# A nanobody against a Christiangramia glutamine amidotransferase type-2 domain protein

The surface this nanobody covered combined aspartates, exposed helix faces and a hydrophobic patch formed mostly by loops. It belonged to a glutamine amidotransferase type-2 domain-containing protein from Christiangramia sp., and the sequence used may be just one domain. All structures and binding outcomes here were computational estimates, and none was measured.

Target sequence: MTEKRQPMMKDAVNAQKEFPHYVDCTSKRSFIGDINEHALFADGFDSAIVGYDASSYCVVYNYDKCLKVLMERDDMSYPEAHEFMEFNVVGAYVGDFTPIFVHTL

Starting nanobody: QVQLQESGGGLVQPGGSLRLSCAASGTTASLYNMGWYRQAPGKERELVASINIFSLELYAESVEGRFTISRDNVKNTLYLQMNSLKPEDTAMYYCRDFTRDSWGQGTQVTVSS

This is the structural model for those sequences.
């Protein structure tokens, strides 16, 4: 499997420069997938993507936004969403490209 | 609470294909950590395939290359595409939600000439 197109990364950057409010969740996922074909994404959490790690190219998520997704989409309480994240998401090692979940200050 | 309903089982000749579906219903039915199990008469229930929240797939050695697990979170449905079926694949197939520790009631797959 090979990276086929650098123009897609270039096109996304150019679009952001011309239309500064045009940055959506799908755009981030597509961009990261183009630069790292092995990138792993948490299914259903695209709105929580921050970016990618410059060294490992792992996807980076905002933890609190992940909680918001669980609470809004799956009707979880805050303690339920927190427990789900701790037992099913954050602690899971799934190889070299295990996504990173960060708290922002 | 989620309820799981399997469908798509049946009788098929060796070498044939079937697609199993597992529809999730309830107030919120998003699928995250899911699996397919099977149980042949007189045998223990065994994991056939699983898919996690990162869309990583694991397969039993006996089905790798022939079966494909997939998930559609718009329809809240888990699938198992079974190709090149063998008599040894005859079993009751069950959907499991690992996150909620829930099971479906199963669908029978019978591979016979």

Numbering runs sequentially along each chain, without an antibody scheme. In each trial, a script mutated the reference, meaning the best design up to that point.

At the start, the binder's CDR1 (T28, S30, Y32) faced the target's R73 and D74. Its CDR2 (I53, F54, L56) covered hydrophobic target residues including L40, F45, V94 and F101, while T99 in CDR3 rested against target F84. The binder's framework residues R71 and N73 both engaged target D43.

## The charged edge and the hydrophobic patch

In trial 1, introducing T28D and T99H together was predicted to impair binding. Binder T28 had lain against target D74 and D75, and T99 against target F84. The variant could not be placed reliably. An aspartate beside two others may have been repelled, but the histidine could also have contributed.

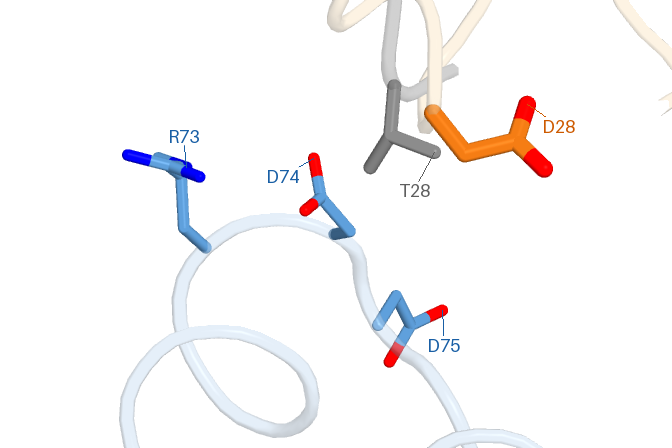
T28D near target R73, D74 and D75, with the old side chain in gray, the new one in orange and target residues in blue. Throughout, dashed lines are the polar contacts of just the one model drawn; the description keeps to bonds found in a majority of the models.

In trial 2, introducing S30R greatly increased the predicted affinity. The serine had hydrogen-bonded to target D74. The arginine instead formed a salt bridge with target D43 and lay against target R73, despite their shared positive charge, while binder R71 lost its own bridge to D43. A long cationic side chain apparently suited this acidic neighborhood, and S30R entered the reference.

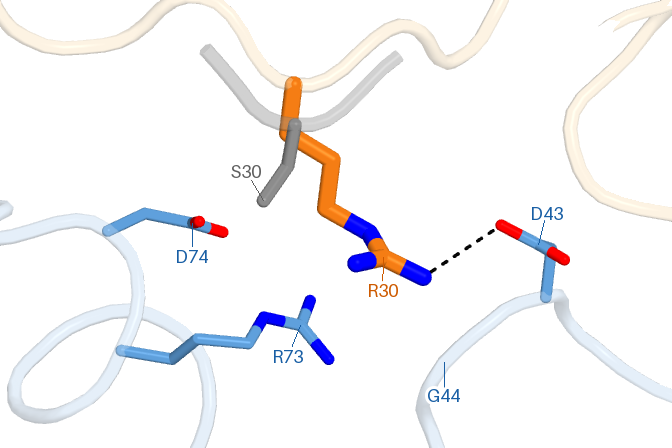
S30R with target D43, G44, R73 and D74.

Trial 3 modified the binder through F54D, and its predicted affinity fell sharply. The phenylalanine had nestled among target A42, V94, P99 and F101, and no dependable pose emerged without it. Aspartate probably both left that space unfilled and brought a charge into nonpolar surroundings.

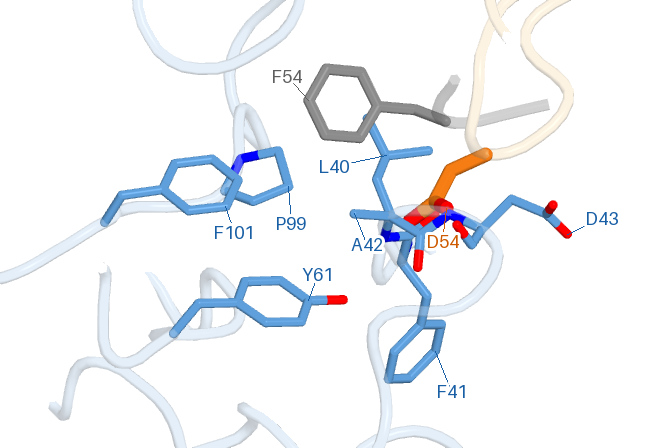
F54D laid onto the earlier design's pose, near target A42, P99 and F101.

Trial 4 put R30Q and T99Y on the binder: predicted binding was far below the reference. Glutamine touched target R73 and D74 but could not keep the salt bridge to D43, which binder R71 regained. The tyrosine added target M76 to the existing F84 contact. Losing the arginine's charge was a plausible cause, though the tyrosine's effect was not separated.

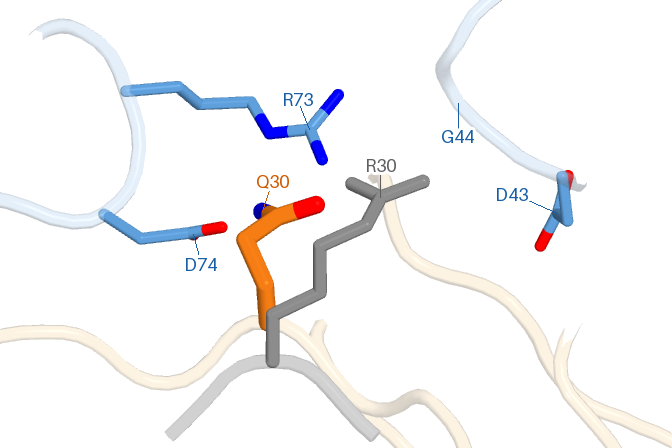
R30Q with target D43, R73 and D74.

The Y32D variant of trial 5 lost a great deal of predicted affinity. Binder Y32 had hydrogen-bonded to target R73 and D74 while leaning on F84, and the variant had no trustworthy placement. Aspartate likely lacked the reach and ring surface for both jobs, and it brought a negative charge toward target D74.

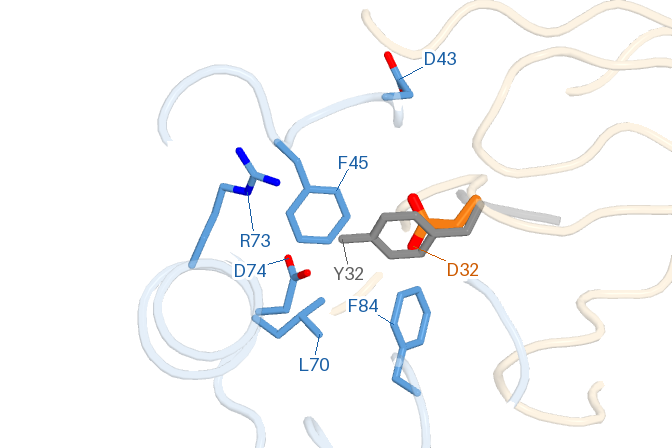
Y32D with target R73, D74 and F84.

With F54Y and S55G introduced in trial 6, the predicted verdict was weaker binding. The tyrosine kept the phenylalanine's contacts, added target L40 and F41, and hydrogen-bonded to the backbone of target V89. Binder R71 also regained its bridge to target D43. Neither serine nor glycine at binder position 55 engaged the target consistently. The contacts did not explain the loss, although glycine may have loosened the loop.

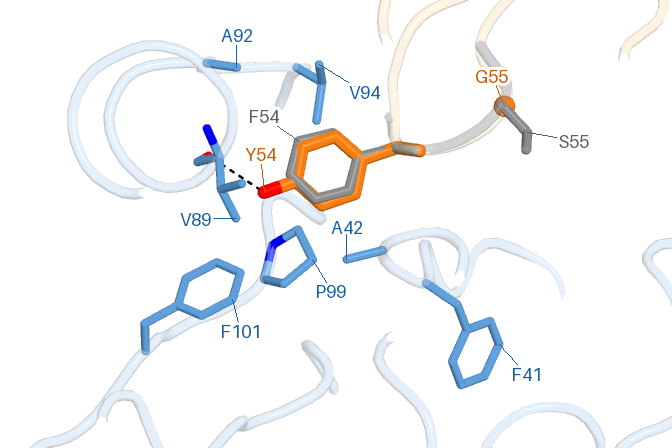
F54Y and S55G near target V89, V94, P99 and F101.

## CDR1 and the helix faces

In trial 7, introducing R30I and Y32F greatly decreased the predicted affinity. The model found no convincing pose. Isoleucine could not replace the arginine's salt bridge to target D43, and phenylalanine lacked the hydroxyl for hydrogen bonds to target R73 and D74. Either loss could have mattered.

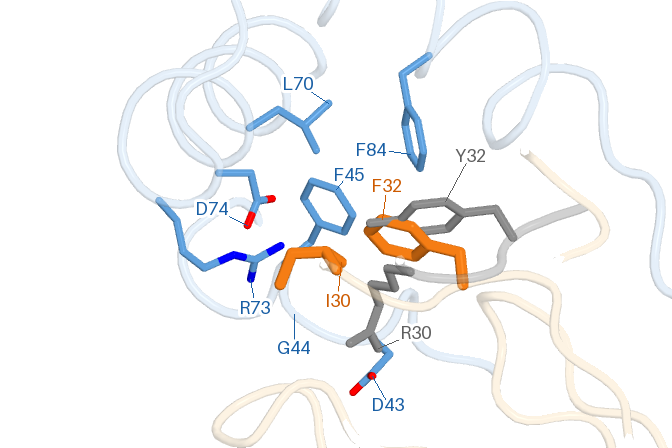
R30I and Y32F with target D43, R73, D74 and F84.

Trial 8 altered the binder through Y32K and T99A, and predicted affinity dropped steeply. Both original residues had touched target F84, and the variant's position was uncertain. Lysine might in principle pair with target D74, but it offered no flat ring, and alanine left less surface to meet F84.

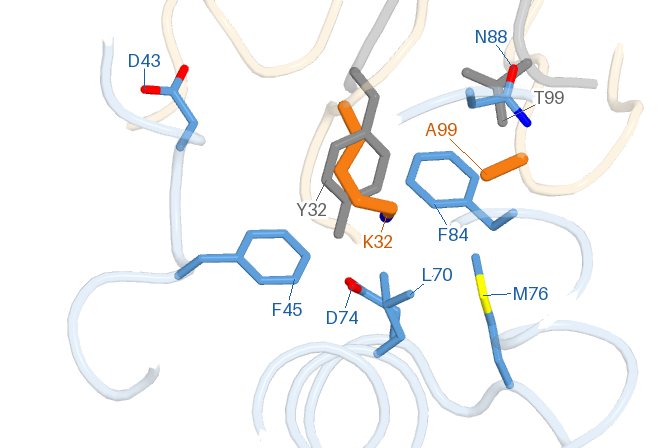
Y32K and T99A near target D74, M76 and F84.

Trial 9 placed L31F and Y32F on the binder: predicted binding was down against the reference. Binder position 31 only grazed target D43 with either side chain. F32 kept the contact with target F84 but lost the hydrogen bonds to R73 and D74, while binder R71 regained its bridge to target D43. The missing hydroxyl seemed the likelier cause, though it was not tested alone.

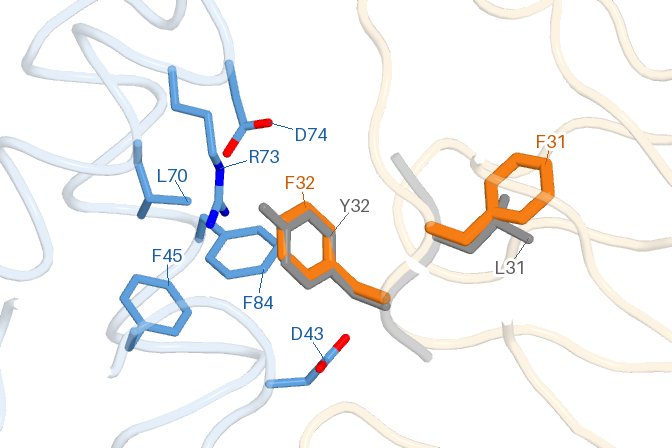
L31F and Y32F near target D43, R73, D74 and F84.

The trial 10 variant, carrying Y32N and F54I, lost much of its predicted affinity. It removed both the ring against target F84 and the ring among target A42, V94, P99 and F101, and no reliable complex resulted. The smaller replacements presumably filled neither site well.

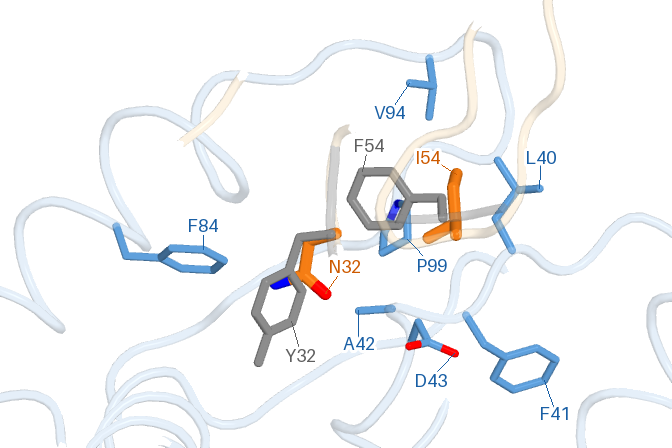
Y32N and F54I laid onto the earlier design's pose, near target A42, F84, V94 and P99.

## The rim and the surface around target F84

When T28N and T99V were introduced in trial 11, the prediction was improved binding. Binder T28 had rested on target D74, whereas asparagine only brushed D74 and M76. Valine kept the threonine's contact with target F84, and replacing a hydroxyl with a methyl may have suited that aromatic face.

Elsewhere, binder Y32 gained contact with target M76, and binder F54 with target V89. Hydrogen bonds from binder Y32 to target R73 and from binder N33 to target N88 disappeared. Better nonpolar packing may have outweighed these losses. Neither mutation could be credited alone, and both were carried forward.

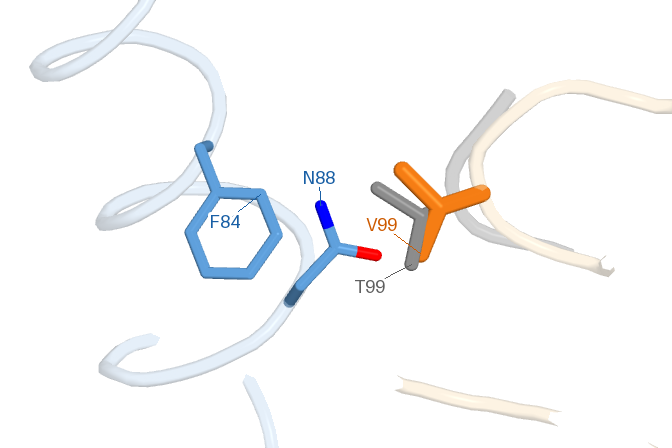
T99V with target F84 and N88.

In trial 12, introducing Y32N and N52W cut the predicted affinity severely. Binder Y32 had bonded to target D74 and lain against M76 and F84, while binder N52 had only skimmed target V94. The variant could not be docked with any certainty. Losing the tyrosine may have been enough, though the bulky tryptophan could also have crowded the interface.

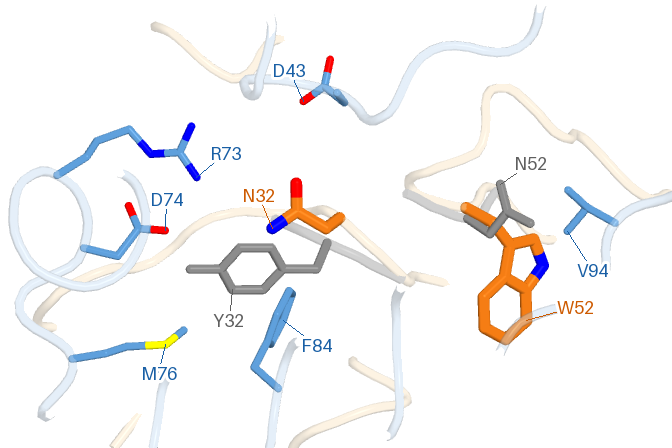
Y32N and N52W laid onto the earlier design's pose, near target D74, M76, F84 and V94.

Trial 13 changed the binder through R30Q and I53L, and predicted affinity fell far. Glutamine again touched target R73 and D74 without a salt bridge to D43. Leucine preserved the isoleucine's backbone hydrogen bond to target D43 and its contact with F45, but traded F84 for A42 and V89. Both R30Q variants had fared badly, which pointed toward the arginine without clearing the leucine.

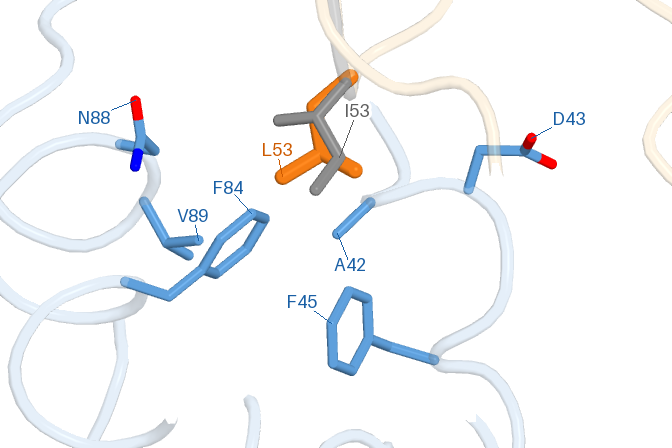
I53L with target A42, D43, F45, F84 and V89.

## CDR2 and its neighbors

Trial 14 put N33D and L56V on the binder: predicted binding was up against the reference. Binder N33 had made marginal contact with target N88, and the aspartate had no lasting partner. Valine touched target L40 and V94 just as leucine had, and binder V99 gained contact with target N88. These small shifts did not clearly explain the gain or show which mutation produced it. Both joined the reference.

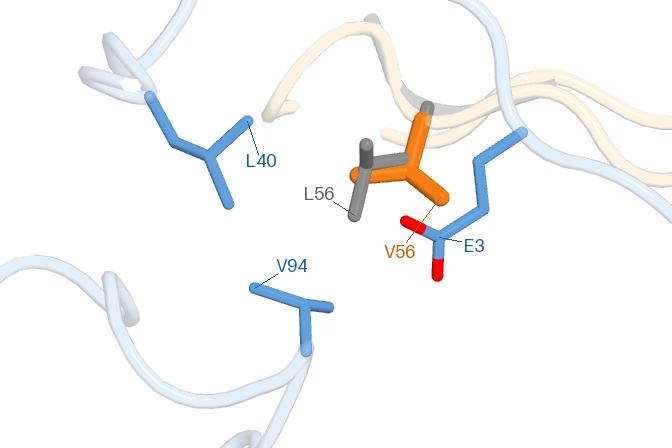
L56V with target E3, L40 and V94.

The F54M variant of trial 15 lost predicted affinity. Methionine retained target A42, V94, P99 and F101 but no longer reached V89 or A92, and binder I53 lost contact with target F45. Hydrophobicity alone seemed insufficient here, since a flexible chain covered less of the patch than a broad ring.

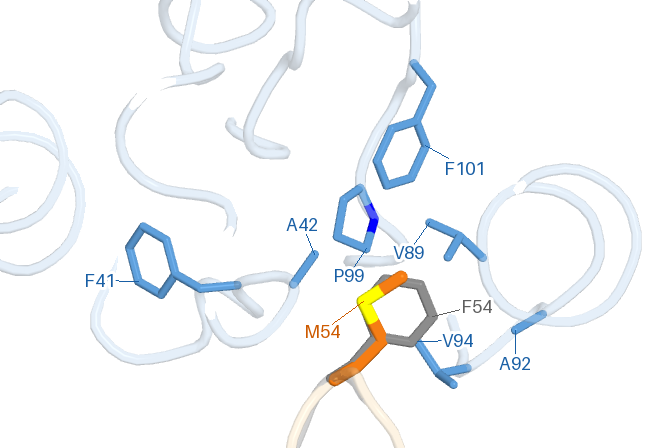
F54M among target A42, V89, A92, V94, P99 and F101.

With I53T introduced in trial 16, the computed verdict was impaired binding. The backbone hydrogen bond to target D43 survived, but threonine touched A42 in place of F45 and F84. Binder V99 also lost target N88. The smaller, more polar side chain probably could not span the two target phenylalanines.

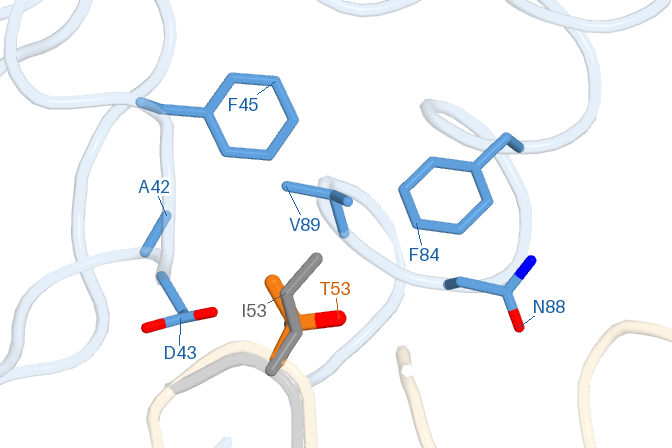
I53T with target A42, D43, F45 and F84.

In trial 17, introducing A29S and F54Y left the predicted affinity about unchanged. Binder position 29 had no regular target contact before or after. Tyrosine kept all the phenylalanine's contacts and again hydrogen-bonded to the backbone of target V89. Binder D33 gained a hydrogen bond to target N88 and binder I53 reached target V89, while binder V99 lost target N88.

The reference stayed as it was. Together with trial 6, this suggested that tyrosine could fit the patch, but its extra hydrogen bond brought no evident advantage.

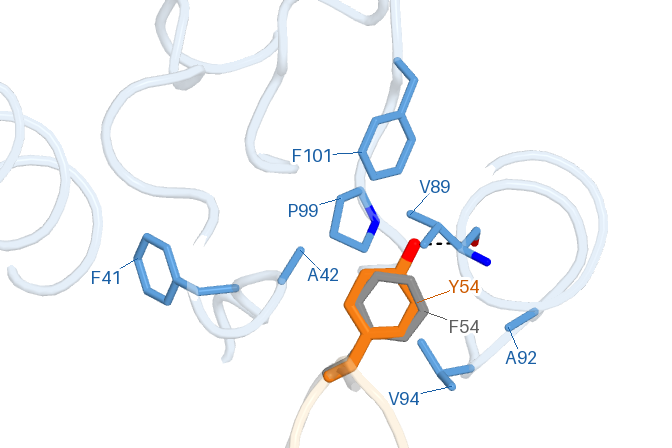
F54Y among target V89, A92, V94, P99 and F101.

Trial 18 modified the binder through Y32F and F54M, and predicted affinity fell heavily. F32 kept target M76 and F84 and added L70, but lost the hydrogen bond to D74. M54 again missed target V89 and A92. Binder N28 gained a hydrogen bond to the backbone of target D74, and binder V99 lost target N88. The drop exceeded that for F54M alone, supporting a role for the Y32 hydroxyl.

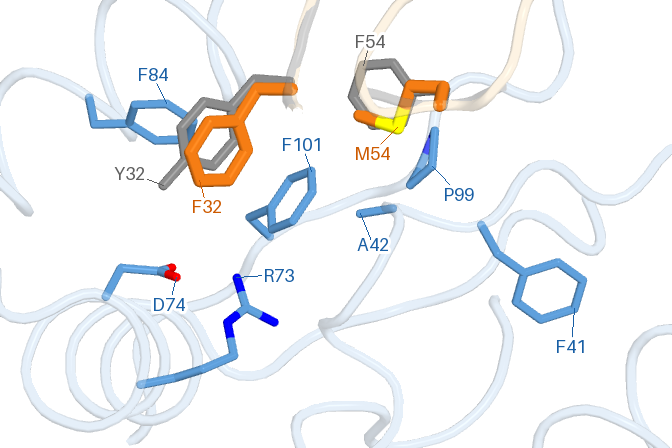
Y32F and F54M near target D74, F84, P99 and F101.

The trial 19 variant, with Y32S and I53Y, suffered a large loss of predicted affinity. Both original residues had touched target F84, and no credible pose remained. Serine was probably too short to bridge target D74 and F84, while tyrosine may have been too large beside target F45.

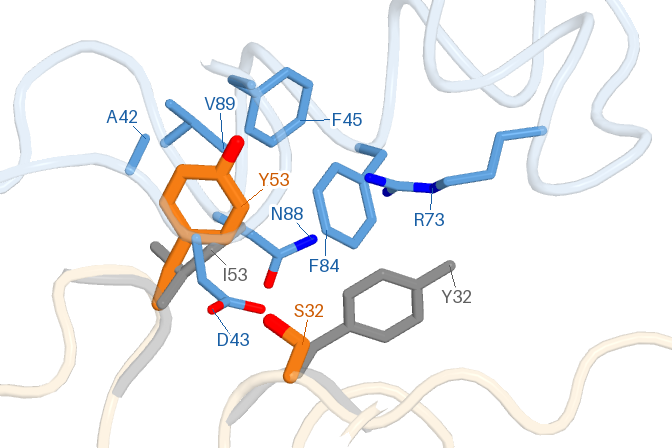
Y32S and I53Y laid onto the earlier design's pose, near target D43, F45 and F84.

## The whole interface

The best design came from trial 14 and carried T28N, S30R, N33D, L56V and T99V. It had a confidently modelled interface and was predicted to bind far better than the starting nanobody.

Final sequence: QVQLQESGGGLVQPGGSLRLSCAASGTNARLYDMGWYRQAPGKERELVASINIFSVELYAESVEGRFTISRDNVKNTLYLQMNSLKPEDTAMYYCRDFVRDSWGQGTQVTVSS

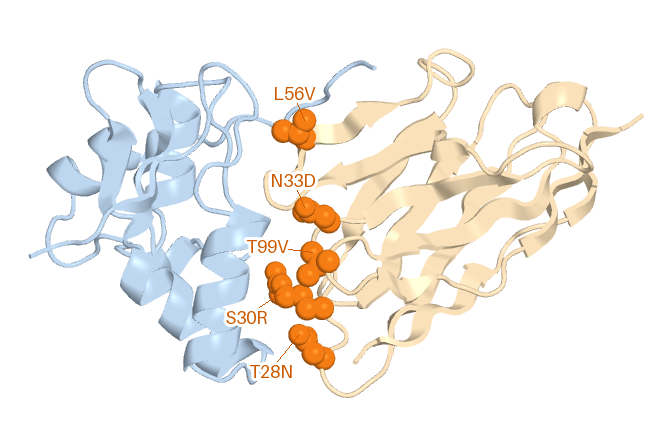
The whole final complex, with the target in pale blue, the binder in pale orange and side chains that differ from the start as orange spheres.

The predictions favored a binder that surrounded target D43 with complementary groups: arginine at position 30, the backbone of I53, and framework R71 and N73. They also favored tyrosine at binder position 32, providing a hydroxyl for target D74 and a ring for M76 and F84. Every variant that replaced this tyrosine did worse.

On the hydrophobic side, the models preferred isoleucine at binder position 53 against target F45 and F84, and an aromatic ring at 54, with phenylalanine sufficient. Valines at binder positions 56 and 99 suited target L40/V94 and F84/N88 respectively, though each was introduced alongside another mutation.

The predictions argued against neutralizing binder position 30, putting aspartate at 32 or 54, shrinking 53 to threonine, or exchanging the ring at 54 for a flexible chain. Added contacts alone did not reliably mean better predicted binding.